An arginine in a loop of this bacterial RNA methyltransferase is the landmark of the binding site. The antibody Fv studied here gathers several heavy-chain side chains around it, while the light chain reaches toward nearby methionines and phenylalanines.

Target sequence: MAYNEFLTDRVSQFFLEKNVSFKIEKMMGGLCFMVDGKMCVGIVRDEIMARIDPDIYTASLLKPGCKEMNFTGRPIKGFVFLTDEATDLDVHLHYWLQLALDFNPKAKASKKRKKR

Starting antibody: VH: QVQLVESGGGVVRPGRSLRLSCAASGFTFSKHDMNWVRQAPGKGLEWVAYITNDGSYKYYRDSVKGRFTISRDDSKNTLYLQMNSLRTEDTAVYYCARQPEEDEDGSRPLVWLEVWGLGTTVTVSS VL: DIVMTQSPLSLSVTPGEPASISCRSSQSLLLNNLGTLLDWYLQKPGHSPQLLIYLASNRASGVPDRFSGSGSGTEYTLKISRVEAEDVGVYYCMQTSRIPRTFGQGTKLEIK

This is the structural model for those sequences.
């Protein structure tokens, strides 16, 4: 399992300061911060994956350190990866985390986890 | 009738080139991502290449990078695979395959291969 | 690359009996909460492959309900509740969560 623990702490701290209830779950190669049963942000190695409003997606890709999430070969609209250029300073990190948090109430839930 | 028909296969010597075509009918070709998948004689399926519906992203398996080029001509409803510097290990039946039409907002990964062509045979032998 | 490992590689079944084919991936195929990117294909003798199951558990159009898919994480199963003669062929699992896209080795199903 390869994810940056300092980033995890920084994200956790932001959510705690915002009084956001969250649950950390394992995902493909990293961790996912779930808010209201929906993915909000994830941490994969030294990058943050964020789910943002599709309406601001194209403009967001022009910002430093923001790139497409493209595991499958087709970018998934509304999902971005954030490099250290976007996350090194708290002012930049908090900007992105707030965008993900603002979108989360509108996010569509995937299939919910079910008890076996 | 949704249909994919490949052509352009044949027998060639190593180092030569072939161009495969995949003719699409019965659906709006320009709305679908497309793939090439191959199957060597007596072997399993092997993904070869993928192109997005607007042609903006192209991907290849490592063993064909730099030798094969996937392309599409939406005005002719045709997918192509240009195969240069052919090797004996490229011998296979080549299939084209269609992915589902993307959701309007593009937020779901609709990437399975829902429609397959008939296949065209490429034989590379010295 | 994500390695897909199928078992068994060959299966001989009496008509009317169940069959089960497993597929294991070297990494989780769950793409966040967008779905599990594991599909199943059947290649009947002399034919092109055809889609059976997409996103681990959804039957493709026209696929009989005796076929079902299940699994999570790195382990997936295709089940046939009652095998019929028309089910003969080679079954492949495929992942599309990462480039390159990869298939399992195939499982040949025969009637005994």
């Amino acid at each position: 399992m390869a994810y940056n623990e300092f980033l995890t702490d920084r994200v956790s701290q932001f959510f705690l300061e915002k009084n956001v209830s969250f649950k950390i779950e394992k995902m493909m190669g990293g961790l996912c911060f779930m808010v209201d049963g929906k993915m909000c942000v994830g941490i994969v190695r030294d990058e943050i994956m964020a789910r943002i409003d599709p309406d601001i997606y194209t403009a967001s890709l022009l910002k430093p350190g923001c790139k497409e999430m493209n595991f499958t070969g087709r970018p998934i609209k509304g999902f971005v990866f954030l490099t250290d250029e976007a996350t090194d300073l708290d002012v930049h990190l908090h900007y992105w985390l707030q965008l993900a948090l603002d979108f989360n109430p509108k996010a569509k839930a995937s299939k919910k986890r079910k008890k076996r | 009738q949704v249909q994919l028909v490949e052509s352009g296969g044949g027998v060639v010597r190593p180092g030569r080139s072939l161009r495969l075509s995949c003719a699409a009918s019965g659906f709006t070709f320009s709305k679908h991502d497309m793939n090439w998948v191959r199957q060597a004689p007596g072997k399993g399926l092997e993904w070869v290449a993928y192109i997005t519906n607007d042609g903006s992203y192209k991907y290849y398996r490592d063993s064909v990078k730099g030798r094969f080029t996937i392309s599409r001509d939406d005005s002719k409803n045709t997918l192509y695979l240009q195969m240069n510097s052919l090797r004996t290990e490229d011998t296979a039946v080549y299939y084209c395959a269609r992915q589902p039409e993307e959701d309007e907002d593009g937020s779901r990964p609709l990437v399975w291969l829902e429609v397959w062509g008939l296949g065209t045979t490429v034989t590379v032998s010295s | 690359d994500i390695v897909m490992t199928q078992s068994p590689l060959s299966l001989s079944v009496t008509p009317g009996e169940p069959a089960s084919i497993s597929c294991r991936s070297s990494q989780s195929l769950l793409l966040n909460n967008l779905g599990t990117l594991l599909d199943w294909y059947l290649q009947k003798p002399g034919h092109s492959p055809q889609l059976l199951i997409y996103l681990a558990s959804n039957r493709a159009s026209g696929v009989p309900d005796r076929f079902s898919g299940s699994g999570s994480g790195t382990e997936y199963t295709l089940k046939i509740s009652r095998v019929e003669a028309e089910d003969v062929g080679v079954y492949y699992c495929m992942q599309t969560s990462r480039i390159p896209r990869t298939f399992g080795q195939g499982t040949k199903l025969e009637i005994k």

All structures and binding effects described here are computed predictions, and none has been measured. Residues are numbered sequentially along each chain. Antibody residues are marked heavy or light, and the rest, including that arginine, R74, belong to the target. Each round alters the working design, the best variant so far, and is judged against it.

## Round 1: heavy 57 and light 98

With heavy Y57D in CDR-H2 and light R98T in CDR-L3, predicted binding is weaker. In the starting design, heavy Y57 hydrogen-bonds to E68 and rests against P75, while light R98 lies against M28 and F71. Shorter side chains may fall short of these partners, but the variant cannot be placed reliably, and either substitution could be responsible. Neither is kept.

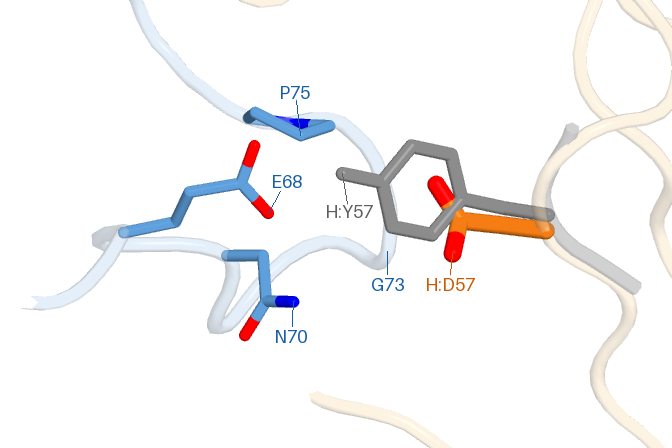
Heavy Y57D near target E68, N70, G73 and P75, with the old side chain gray, the new one orange and target residues blue. Throughout, dashed lines are the polar contacts of just the one model drawn; a bond that most other predictions lack is treated as absent in the text.

## Round 2: heavy 33

Heavy D33W, in CDR-H1, comes out far behind in the prediction. The aspartate forms a salt bridge with R74, which a bulky, neutral tryptophan cannot do. Lost charge pairing and crowding are both plausible causes, although the variant's binding geometry is uncertain. The aspartate stays.

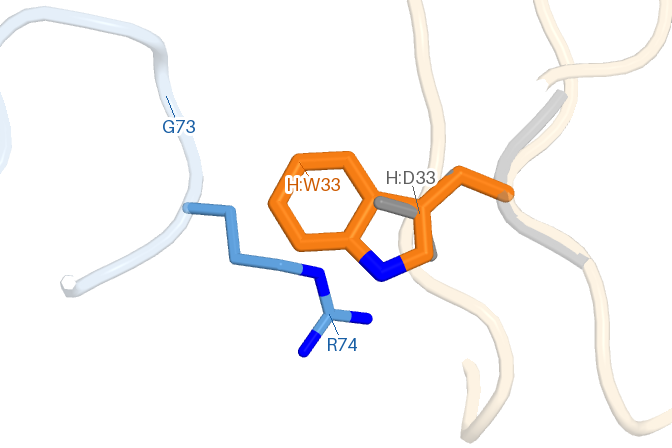
Heavy D33W, overlaid on the earlier design's pose, beside target G73 and R74.

## Round 3: light 34 and 99

Together, light L34Y in CDR-L1 and light I99V in CDR-L3 are expected to hurt. The leucine sits against I76 and F79, and the isoleucine against T72 and G73. Tyrosine may be too large for its spot, or valine too small, but there is no dependable model of the variant to consult. Both are dropped.

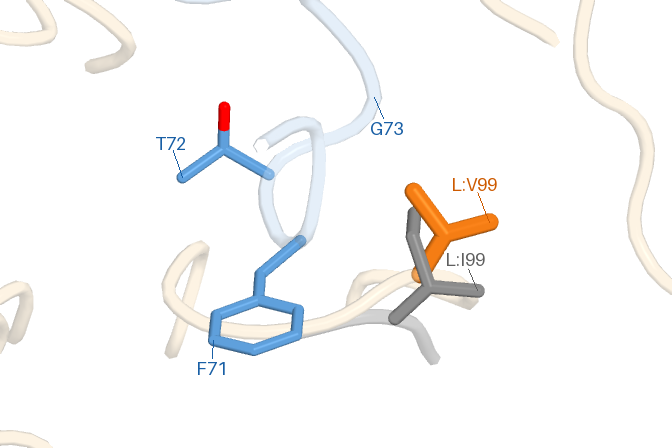
Light I99V beside target F71, T72 and G73.

## Round 4: light 32

Predicted binding is stronger with light N32F in CDR-L1. The asparagine touches M27 and M49, whereas the phenylalanine meets M49, M69 and F71. A polar amide is a poor match for such greasy neighbours, and an aromatic ring probably buries them better. Although heavy T52 loses its contact with R74, the variant becomes the working design.

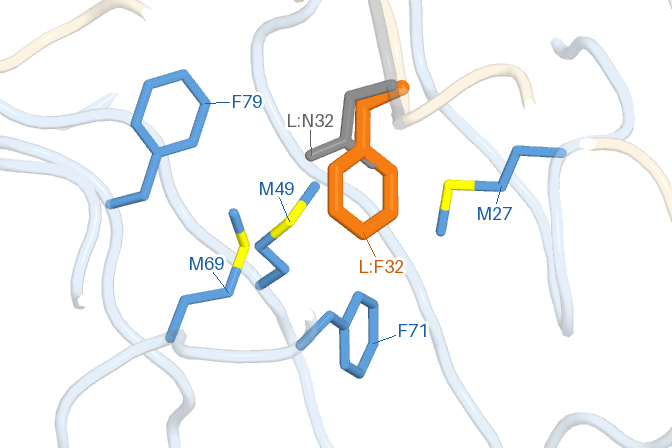
Light N32F among target M27, M49, M69, F71 and F79.

## Round 5: heavy 53 and light 31

Heavy N53S in CDR-H2 and light L31I in CDR-L1 leave predicted binding about the same. Serine preserves the asparagine's hydrogen bond to R74. Isoleucine keeps the leucine's contact with F71 and adds M28, while light N33 slips away from M39. Each replacement seems to do much the same job as the original, and neither is adopted.

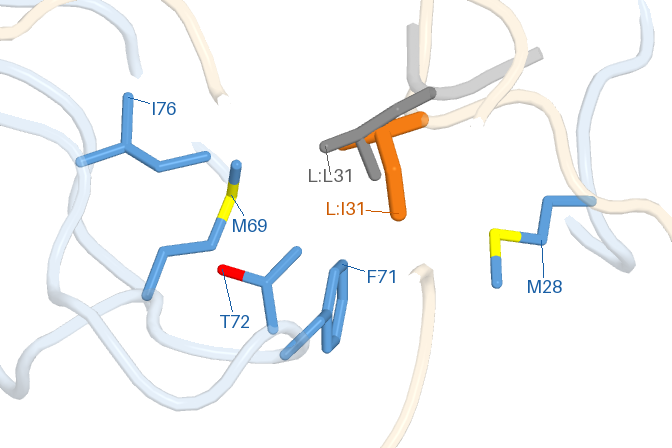
Light L31I with target M28, M69, F71, T72 and I76.

## Round 6: heavy 107 and light 33

The pairing of heavy S107T in CDR-H3 and light N33D in CDR-L1 comes out ahead in the prediction. Heavy S107 only grazes I76, while the threonine settles against K77. Light N33 touches M39 and makes a backbone hydrogen bond to S110; the aspartate hydrogen-bonds to the M39 backbone and forms a salt bridge with R51. Light F32 also gains contact with M39.

Adding a complementary charge without extra bulk is an attractive explanation, though the threonine may contribute too. Both substitutions are carried forward.

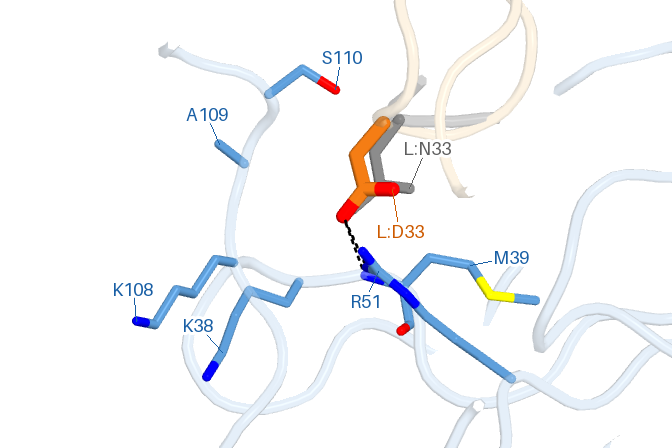
Light N33D with target K38, M39, R51, K108, A109 and S110.

## Round 7: light 37

Light L37F, in CDR-L1, is predicted to be harmless but of no clear benefit. The ring presses against T72, which the leucine scarcely reaches. Elsewhere, heavy P109 meets T72 and light S28 meets M28, but light L34 loses I76. These shifts may offset one another, and the working design keeps its leucine.

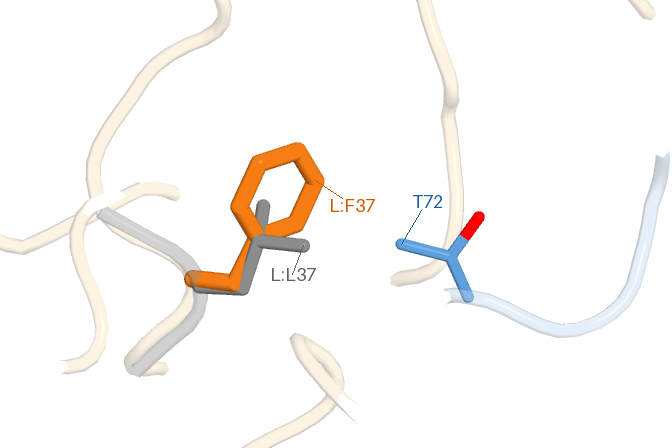
Light L37F next to target T72.

## Round 8: heavy 109

Heavy P109R, in CDR-H3, is predicted to be harmful. Where the proline just brushes I76, the arginine hydrogen-bonds to T72 and lies against R74 and I76, bringing its positive charge close to that of R74. Heavy D105 gains a salt bridge with K108 and light I99 a contact with G73, but heavy G106 loses its backbone hydrogen bond with K77.

Charge repulsion, or the loss of proline's hold on the loop shape, may outweigh the added contacts. The proline remains.

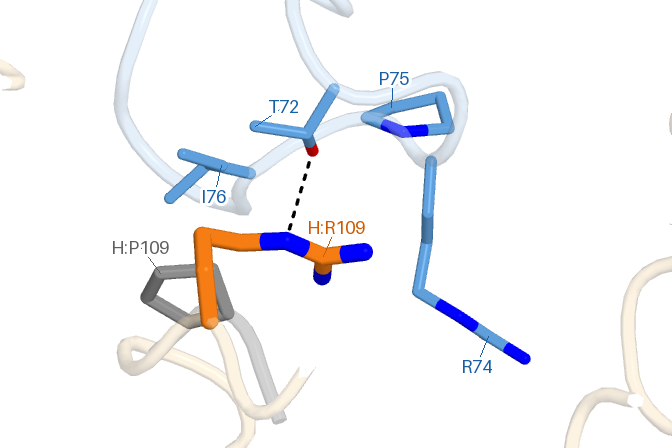
Heavy P109R beside target T72, R74, P75 and I76.

## Round 9: light 58 and 97

Light N58Q in CDR-L2 and light S97V in CDR-L3 are jointly expected to help. Light N58 skims K114, and the glutamine finds no lasting partner. Light S97 hardly reaches F71 and T72, whereas valine nestles against M28, and light F32 now also touches C32. Better nonpolar packing is a reasonable inference, but the valine is not tested alone. Both join the working design.

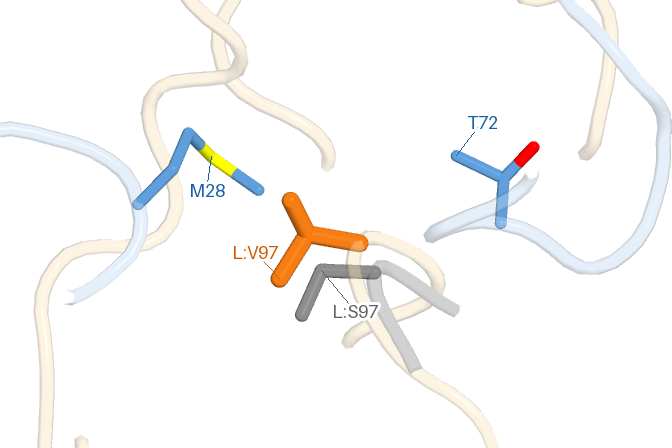
Light S97V with target M28 and T72.

## Round 10: heavy 102 and light 31

Heavy E102I in CDR-H3, combined with light L31I in CDR-L1, comes out roughly level in the prediction. The glutamate lies along R74 and forms a salt bridge with it, while its replacement makes only glancing contact. At light 31, either side chain touches M28 and I76. The contacts do not explain why losing the salt bridge costs so little. The working design is unchanged.

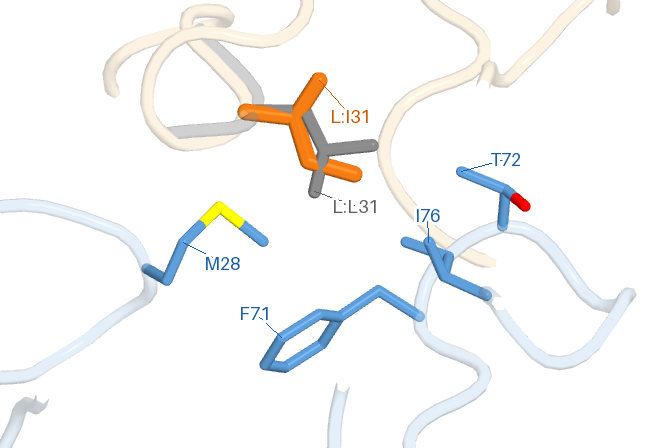
Light L31I near target M28, F71, T72 and I76.

## Round 11: light 32 and 34

Predicted binding is weaker when CDR-L1 carries light F32Y and light L34F. The tyrosine keeps most of the phenylalanine's neighbours, gaining M27 and losing F79, and light 34 still touches I76 and F79. Heavy P109 picks up I76, but light L31 loses it, and light D33 gives up its K38 contact and a backbone hydrogen bond with S110.

A hydroxyl in a nonpolar pocket may be costly, or the extra bulk may displace the loop. Neither substitution is retained.

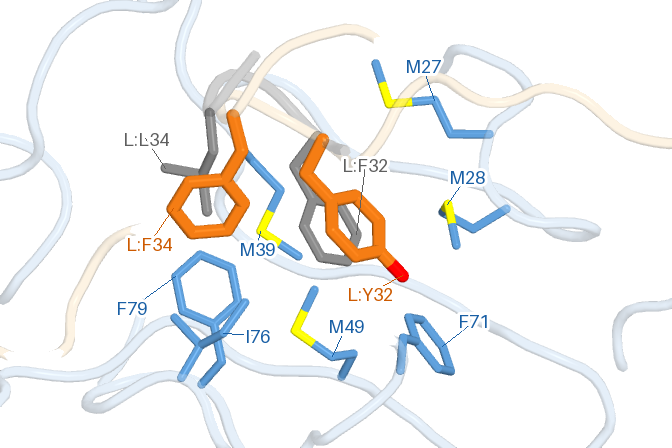
Light F32Y and light L34F among target M27, M28, M39, M49, F71, I76 and F79.

## Round 12: heavy 50 and 105

Heavy Y50D in CDR-H2 and heavy D105Q in CDR-H3 make predicted binding much weaker. The tyrosine covers G73, which the aspartate hardly reaches. Heavy 105 stays peripheral, brushing K77 before and both K77 and K108 afterward. Hydrogen bonds from heavy N53 to R74 and from heavy Y59 to the G73 backbone disappear, and light L31 loses I76, though light D33 gains contact with M39.

Glycine leaves its backbone open to a flat ring, so removing the tyrosine is the likelier cause, although the pair cannot prove it. Both are discarded.

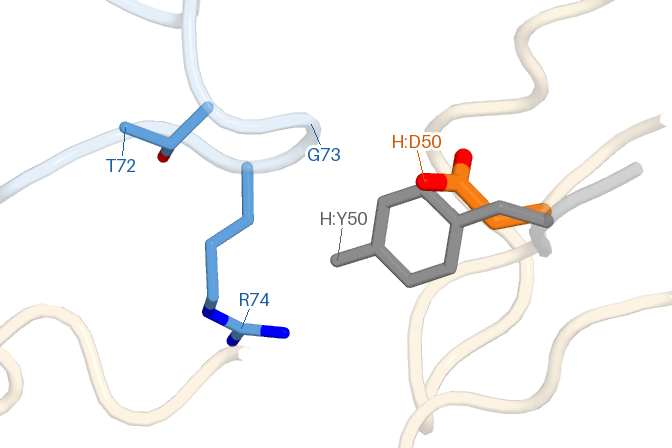
Heavy Y50D beside target T72, G73 and R74.

## Round 13: heavy 52 and 102

The prediction changes little with heavy T52Q in CDR-H2 and heavy E102Y in CDR-H3. Both positions still lean on R74, though the glutamate's salt bridge is gone and light L34 loses I76. As in round 10, this particular salt bridge appears dispensable. The variant is set aside.

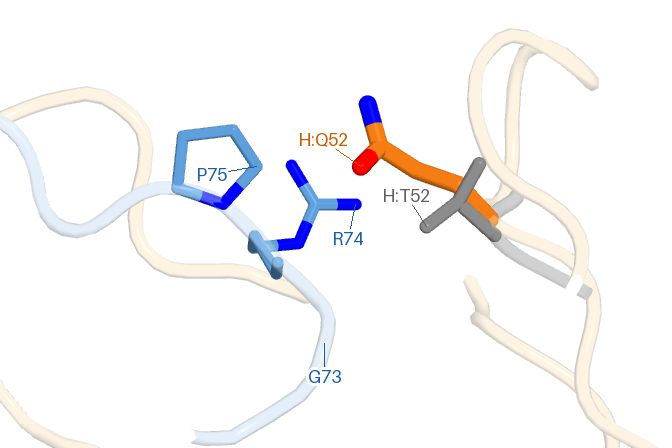
Heavy T52Q near target G73, R74 and P75.

## Round 14: light 54

Light Y54E, in the framework, is predicted to be about neutral. The tyrosine only grazes K114, and the glutamate makes no steady target contact despite its complementary charge. Heavy G106 also loses its backbone hydrogen bond with K77. Placing an acid near a lysine does not guarantee a salt bridge, and the tyrosine stays.

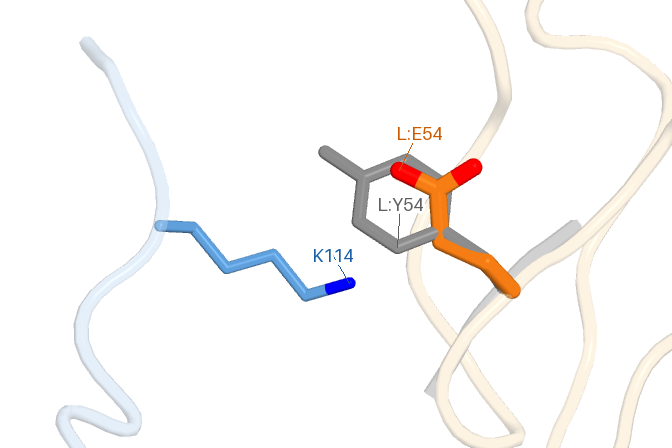
Light Y54E and target K114.

## Round 15: heavy 105 and light 34

Heavy D105N in CDR-H3 and light L34M in CDR-L1 come out behind in the prediction. Heavy 105 loses its faint contact with K77, while methionine touches I76 and F79 just as leucine does. Nearby, light L31 loses I76, and light F32 trades M28 and C32 for M27. The longer, more flexible methionine may unsettle CDR-L1, though the lost charge at heavy 105 could also matter. Neither is carried forward.

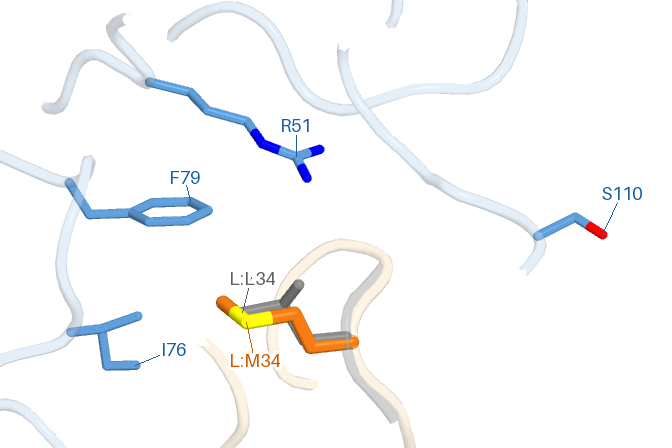
Light L34M with target R51, I76, F79 and S110.

## What the predictions favor

The best design is the one from round 9, carrying heavy S107T and light N32F, N33D, N58Q and S97V. Its predicted binding is far stronger than that of the start, and its interface is modelled with moderate confidence.

Final antibody: VH: QVQLVESGGGVVRPGRSLRLSCAASGFTFSKHDMNWVRQAPGKGLEWVAYITNDGSYKYYRDSVKGRFTISRDDSKNTLYLQMNSLRTEDTAVYYCARQPEEDEDGTRPLVWLEVWGLGTTVTVSS VL: DIVMTQSPLSLSVTPGEPASISCRSSQSLLLFDLGTLLDWYLQKPGHSPQLLIYLASQRASGVPDRFSGSGSGTEYTLKISRVEAEDVGVYYCMQTVRIPRTFGQGTKLEIK

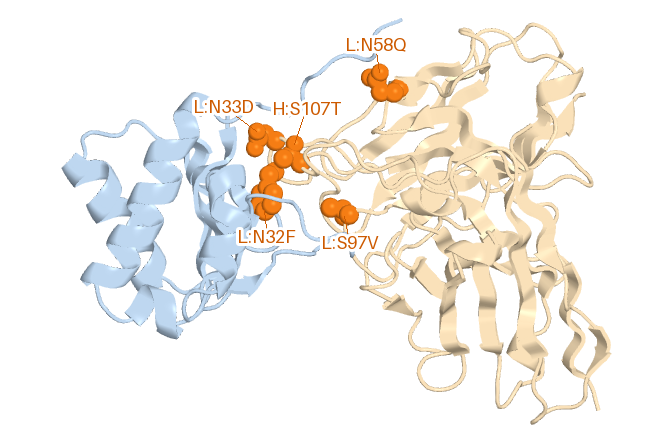
The whole final complex, with the target pale blue, the antibody pale orange and side chains that differ from the start as orange spheres.

On the light chain, the predictions favor nonpolar side chains against the target's methionine-rich patch. The clearest case is phenylalanine at light 32, which ends up among M28, C32, M39, M49, M69, F71 and F79. Aspartate at light 33, facing R51, and valine at light 97, against M28, each belong to a favorable pair of substitutions. Leucine is the safest choice at light 34, since variants with tyrosine, phenylalanine or methionine all fall behind, though always alongside another change.

On the heavy chain, the predictions favor aspartate at heavy 33 to pair with R74 and, on evidence from paired substitutions, tyrosines at heavy 50 and 57 to cover G73 and P75. Heavy 52, 53 and 102 appear more forgiving, even though they also touch R74. The changes to avoid are a bulky neutral residue in place of heavy D33, small acids in place of those tyrosines, and a positive charge beside R74 at heavy 109.